Designing a minibinder against co-chaperonin GroES

Our target is the co-chaperonin GroES from an uncultured virus.

Target sequence: MSKLKPVNGNVILRPIEEEEQMAGNIVLPDMGQERPDVGEILEISEVYNYNKGEYVPNTLKVGQKVLIPKMGAQSLTIGGEEYWITNQNSILSILEE

Starting minibinder: SDEGLTEEELFERFLEALRPQIEHLQGWVRRVLAGKSPAEIERGVREITRAMEKVLRPEFEAQLAARRAQ

All the structures and binding effects here are computed rather than measured, and they may be mistaken.

We begin with L25F, in the binder's first helix, and it is expected to enhance affinity. Leu25 lies against the target's Ile12, Glu43 and Ser45. Phenylalanine keeps those neighbors and also reaches Asn10 and Ile44, so the broader ring probably fills this patch of strands more completely. Some hydrogen bonds to the target's Tyr55 and Glu46 disappear, while the binder's Glu59 gains bonds to Val7 and Asn87. This mutant becomes the running best.

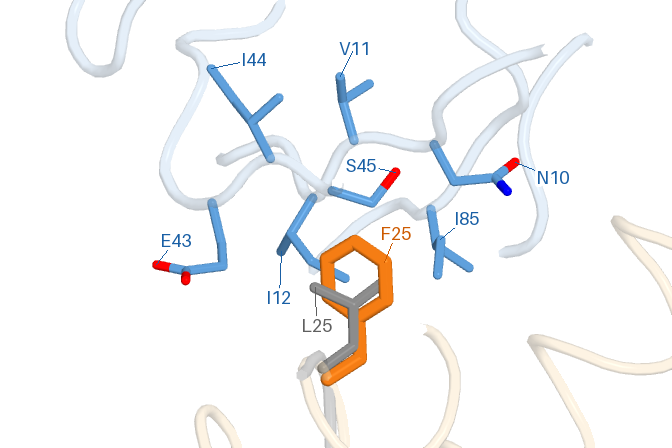
L25F beside target Asn10, Ile12 and Glu43 to Ser45, with the old side chain gray, the new one orange and target residues blue. The close-ups each come from a single predicted structure, whose polar contacts are dashed; only those that persist from model to model count as bonds in the text.

Next comes G44L/Q63Y, both in the second helix, and predicted affinity is far lower. Gly44 only grazes the target's Ile78, and Gln63 hydrogen-bonds to the backbone of target Lys5. With both enlarged, the binder cannot be placed reliably. Crowding is plausible, but we cannot tell which mutation is responsible, and we keep neither.

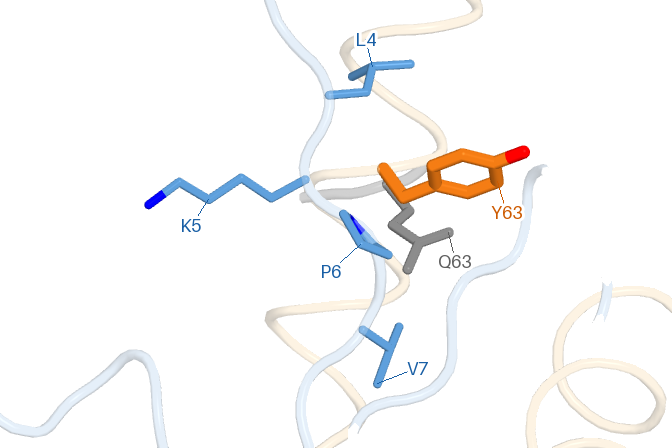
Q63Y with target Leu4, Lys5, Pro6 and Val7.

E59R reverses a charge in the second helix and ranks lower than the running best. Glu59 touches the target's Pro6 and hydrogen-bonds to Asn87 and the backbone of Val7 and Asn8. Arginine still touches Val7 and Asn87, but bonds to Ser90 instead. Its side chain donates hydrogen bonds where glutamate accepts them, which may suit this site poorly. Glu59 stays.

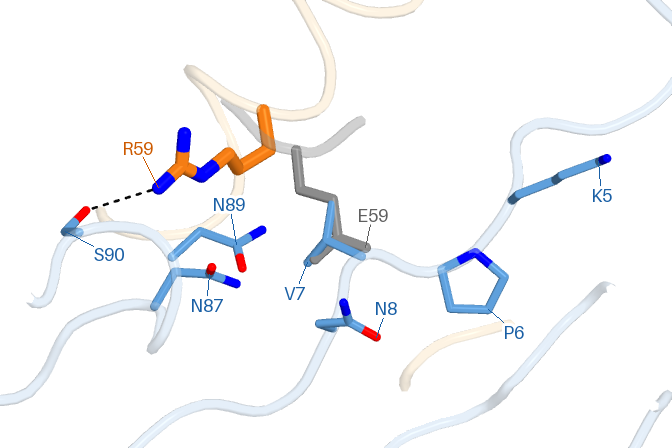
E59R among target Val7, Asn8, Asn87 and Ser90.

With L10Y/L18V, in the first helix, the calculation sees essentially no difference. Position 10 has no lasting contact with the target as either residue, and the smaller Val18 touches the target's Pro6 just as leucine does. The binder's Gln21 loses a hydrogen bond to target Ser45, at no apparent net cost. We do not adopt the pair.

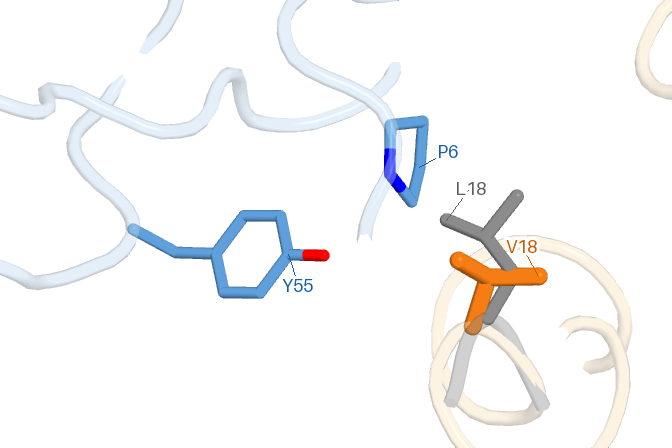
L18V near target Pro6 and Tyr55.

V29L, also in the first helix, is strongly disfavored by the calculation. Val29 rests against the target's Ile78, and the leucine mutant has no dependable bound arrangement. Both side chains are hydrophobic, so shape is the likely issue: there may be no room for leucine's extra reach. We keep valine.

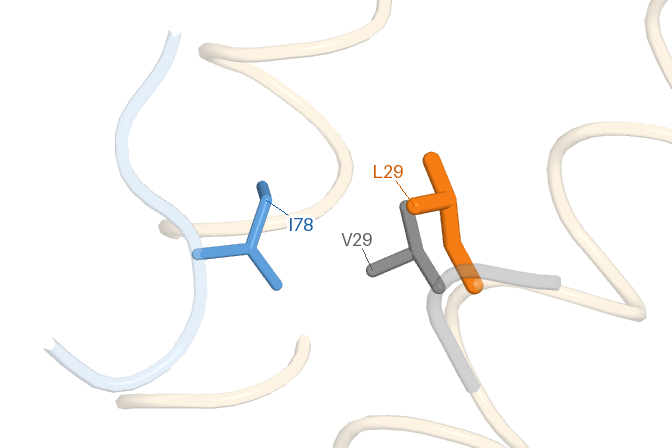
V29L beside target Ile78, with the mutant overlaid on the earlier design's pose.

Back at position 59, E59D ranks about level with the running best. The shorter aspartate gives up the hydrogen bonds to the target's backbone, yet touches Val7 and retains the bond to Asn87. That suggests a carboxylate near Asn87 matters more than the backbone bonds do. With nothing gained, glutamate remains.

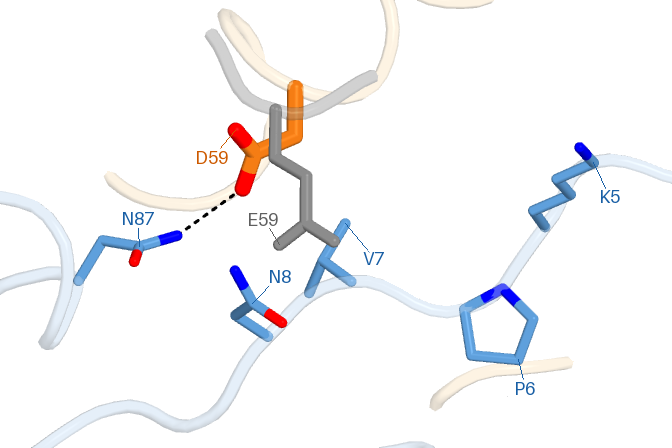
E59D with target Val7, Asn8 and Asn87.

R68W, near the end of the second helix, is inferior by the score. Neither arginine nor tryptophan holds a contact with the target, so local contacts do not explain this. The binder's Glu59 does lose its bond to target Asn87, perhaps an indirect effect. The mutation is dropped.

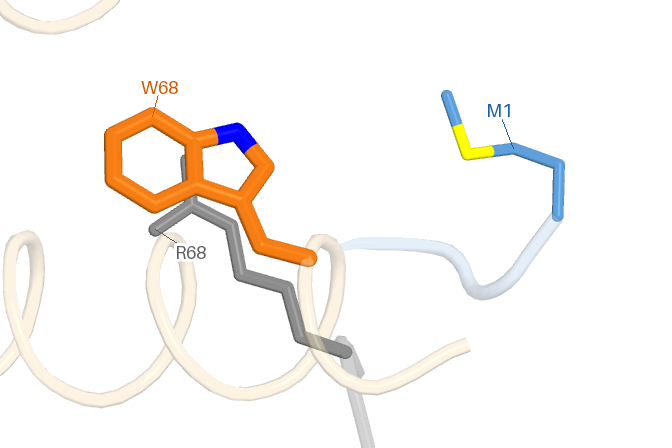
R68W and target Met1.

F60Y adds just a hydroxyl group, and it is expected to reduce affinity. Phe60, in the second helix, leans on the target's Leu4. Tyrosine loses that contact, and the binder's Glu59 loses its bond to the backbone of target Val7. A polar tip may be unwelcome beside the hydrophobic leucine, so we keep Phe60.

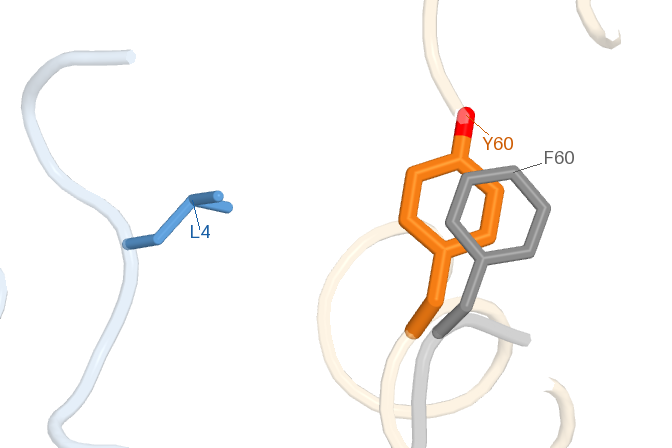
F60Y next to target Leu4.

Now take E59G, for which predicted affinity is lower. Without a side chain, position 59 stops engaging the target, and a new bond from the binder's Gln21 to the backbone of target Asn8 does not compensate. Glycine also tends to loosen helices. Like arginine, and unlike aspartate, it forfeits the bond to Asn87, which supports our reading of this site. Glu59 stays again.

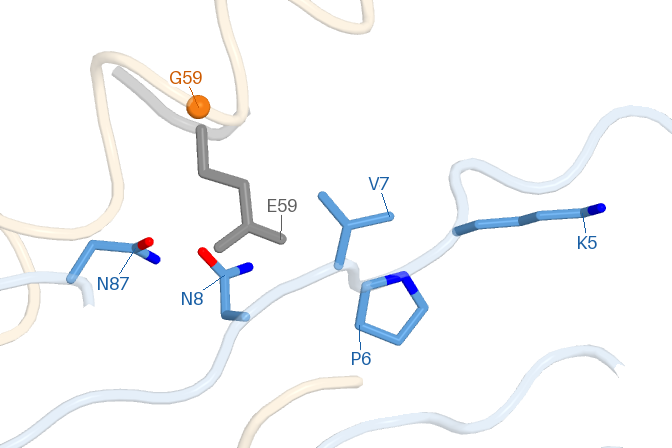
E59G with target Pro6, Val7, Asn8 and Asn87.

F14L/E47R changes both helices, and the calculation disfavors it. Phe14 covers the target's Leu4 and Pro6, whereas leucine only brushes Lys5 and Pro6. Glu47 lies along the target's Leu76 and Ile78; arginine gives up Leu76 and bonds to the backbone of Thr77. The binder's Glu59 also loses its bonds to Val7 and Asn87. Thinner packing could be the cause, though we cannot separate the mutations, and both are discarded.

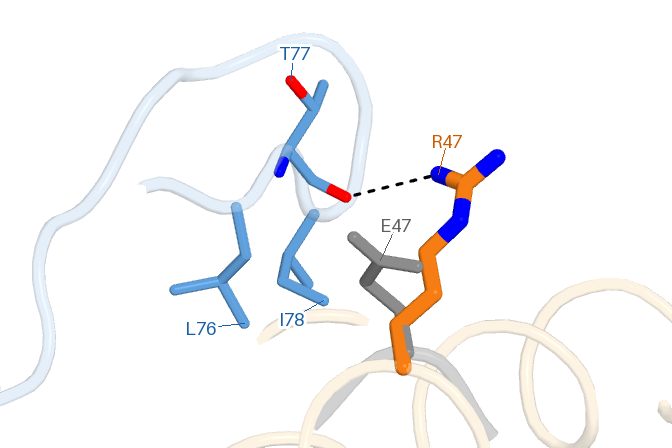
E47R beside target Leu76, Thr77 and Ile78.

R31Y ranks far lower. Arg31, in the first helix, forms a salt bridge with the target's Glu43, while the uncharged tyrosine finds no stable partner. The size of the drop suggests that this charge pair is an important anchor, and arginine is retained.

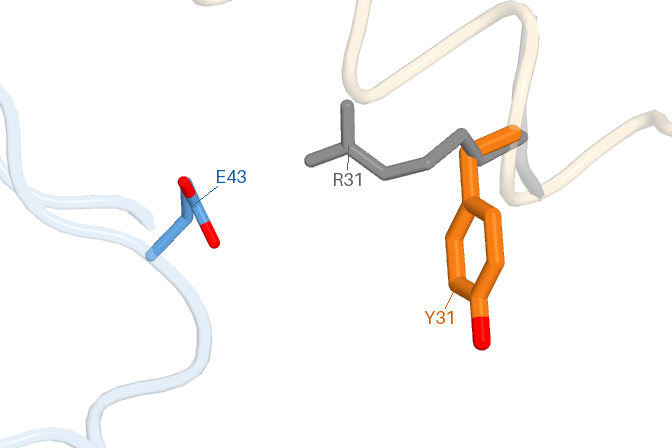
R31Y and target Glu43.

V55Y, in the second helix, is expected to reduce affinity sharply. Val55 nestles among the target's Gln74, Ile85, Thr86 and Asn87. Tyrosine adds a hydrogen bond to the Asn87 backbone but loses Ile85, and the binder's Glu59 loses its bonds to Val7 and Asn87. The ring seems too bulky for a site that valine fits closely, so Val55 stays.

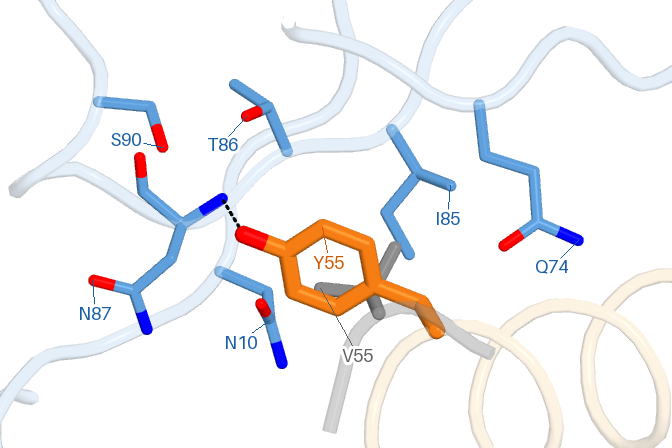
V55Y among target Gln74, Ile85, Thr86 and Asn87.

The mutant L18N/I48F is inferior by the score. Asn18 preserves leucine's contact with the target's Pro6 and adds a bond to the Val7 backbone. In the second helix, Phe48 trades isoleucine's partner, target Leu76, for Ile12 and Ile85. Meanwhile the binder's Met52 loses Ile85 and its Gln21 loses Ser45. The new contacts may come at the expense of established ones, but either mutation could be at fault. We keep neither.

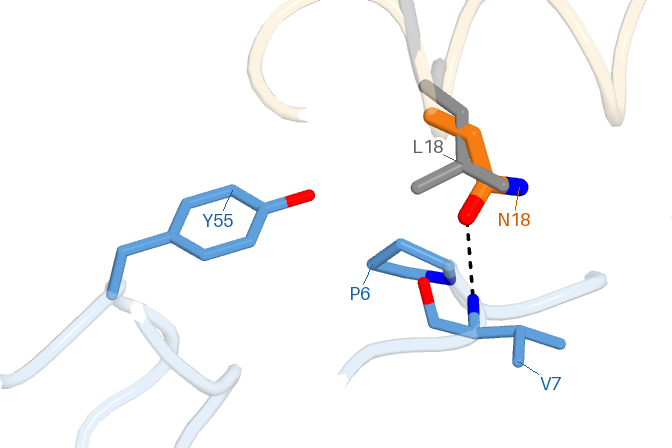
L18N near target Pro6, Val7 and Tyr55.

R50H leaves predicted affinity about the same. This second-helix position makes no sustained contact with the target as arginine or as histidine, which fits the lack of effect. The running best is unchanged.

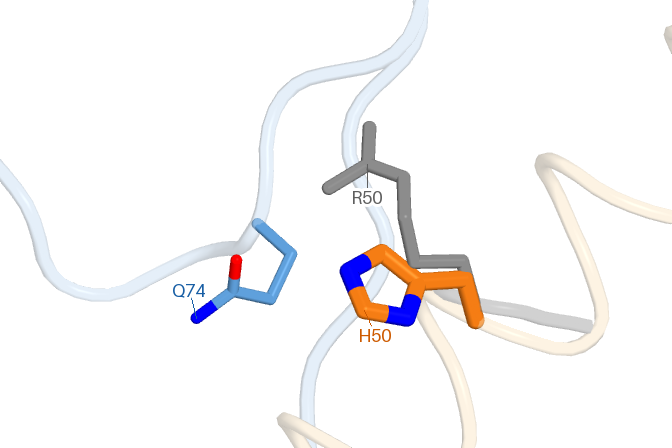
R50H and target Gln74.

For H24S, predicted affinity is much lower. His24, in the first helix, lies against the target's Glu43 and hydrogen-bonds both to it and to the backbone of Ile44. The serine mutant cannot be positioned with confidence. Serine is polar too, but probably too short to bridge those partners, so histidine stays.

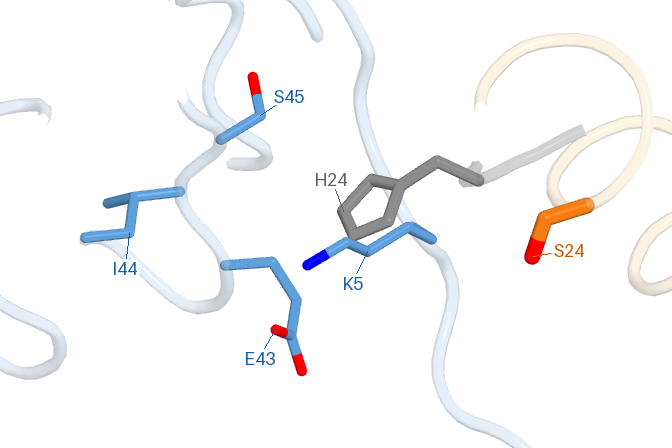
H24S with target Glu43, Ile44 and Ser45.

A17L/Q63E is favored by the calculation. Ala17, in the first helix, scarcely reaches the target's Pro6; leucine settles against Tyr48, and its backbone hydrogen-bonds to target Tyr55. Glu63 gives up glutamine's bond to the Lys5 backbone and has no regular partner. Nearby, the binder's Phe14 picks up target Tyr50, and Leu18 exchanges Pro6 for Asn8. Better packing against the tyrosines is a reasonable explanation, but neither mutation is tested alone. Both join L25F in the new running best.

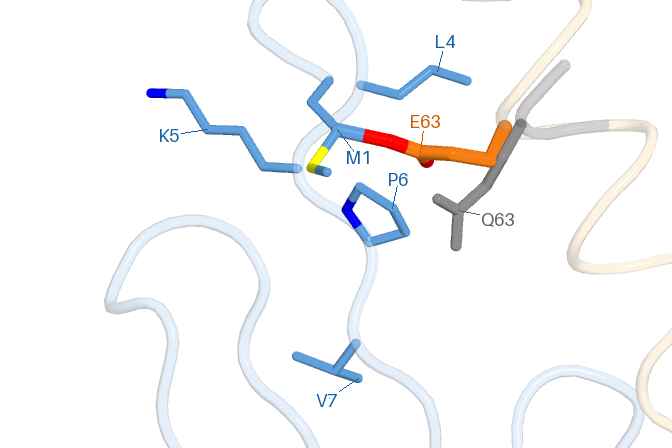
Q63E with target Leu4, Lys5 and Pro6.

Against that design, M52L ranks lower. Met52, in the second helix, touches the target's Ile85, and leucine touches Asn10 as well. Farther away, however, the binder's Phe14 loses target Tyr50, and Leu18 loses Asn8 and Tyr48. Replacing flexible methionine with a branched side chain may shift how the helices sit. We keep Met52.

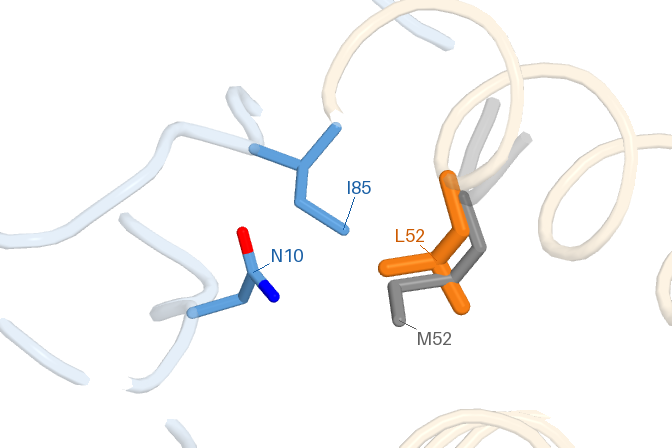
M52L beside target Asn10 and Ile85.

Q70F makes no appreciable difference by the score. At the binder's C-terminal tail, neither glutamine nor phenylalanine stays in touch with the target, so the ring has no evident surface to bury. We leave Gln70 in place.

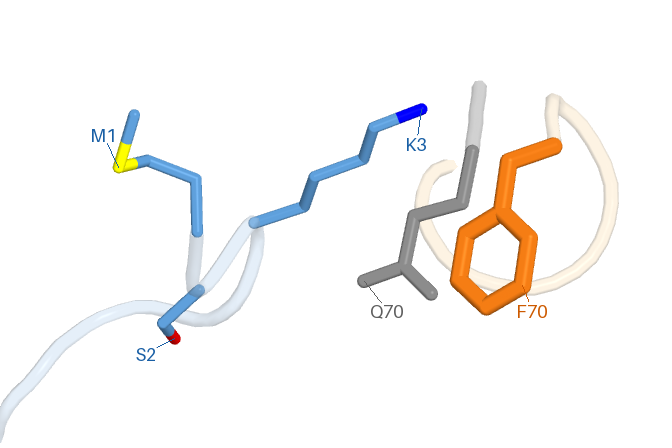
Q70F near target Met1, Ser2 and Lys3.

The best design overall is therefore A17L/L25F/Q63E. It ranks far higher than the starting design, and its interface is predicted with confidence.

Final sequence: SDEGLTEEELFERFLELLRPQIEHFQGWVRRVLAGKSPAEIERGVREITRAMEKVLRPEFEAELAARRAQ

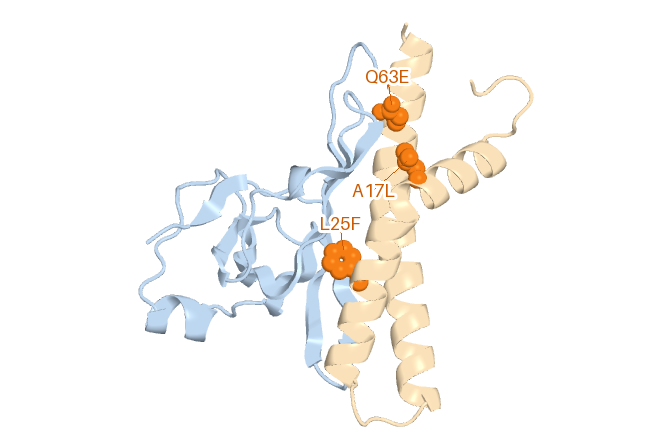
The whole final complex, with the target pale blue, the binder pale orange and the side chains changed from the start as orange spheres.

So what does this target want from a binder? The predictions favor a closely fitted hydrophobic center. Phenylalanine at binder position 25 spreads over the target's strands around Ile12 and Ile85, with Trp28 alongside. Compact valines suit position 29, against target Ile78, and position 55, beside target Ile85 and Asn87, while methionine is preferred to leucine at 52. At the edge, the binder's Phe14, Leu17 and Leu18 meet the target's Tyr48 and Tyr50, although Leu17 is favored only as tested with Glu63.

Around that center, the predictions favor specific polar partners: the binder's His24 and Arg31 for target Glu43, and an acidic side chain at 59 near target Asn87. The binder's Gln21 supplies further hydrogen bonds, but is never varied.

The calculations argue against enlarging the valines, removing those polar partners or adding a hydroxyl to Phe60. They also show no gain from the changes tried at binder positions that miss the target. A new contact is not enough in itself, since several mutants that make one while disturbing others are predicted to bind less well.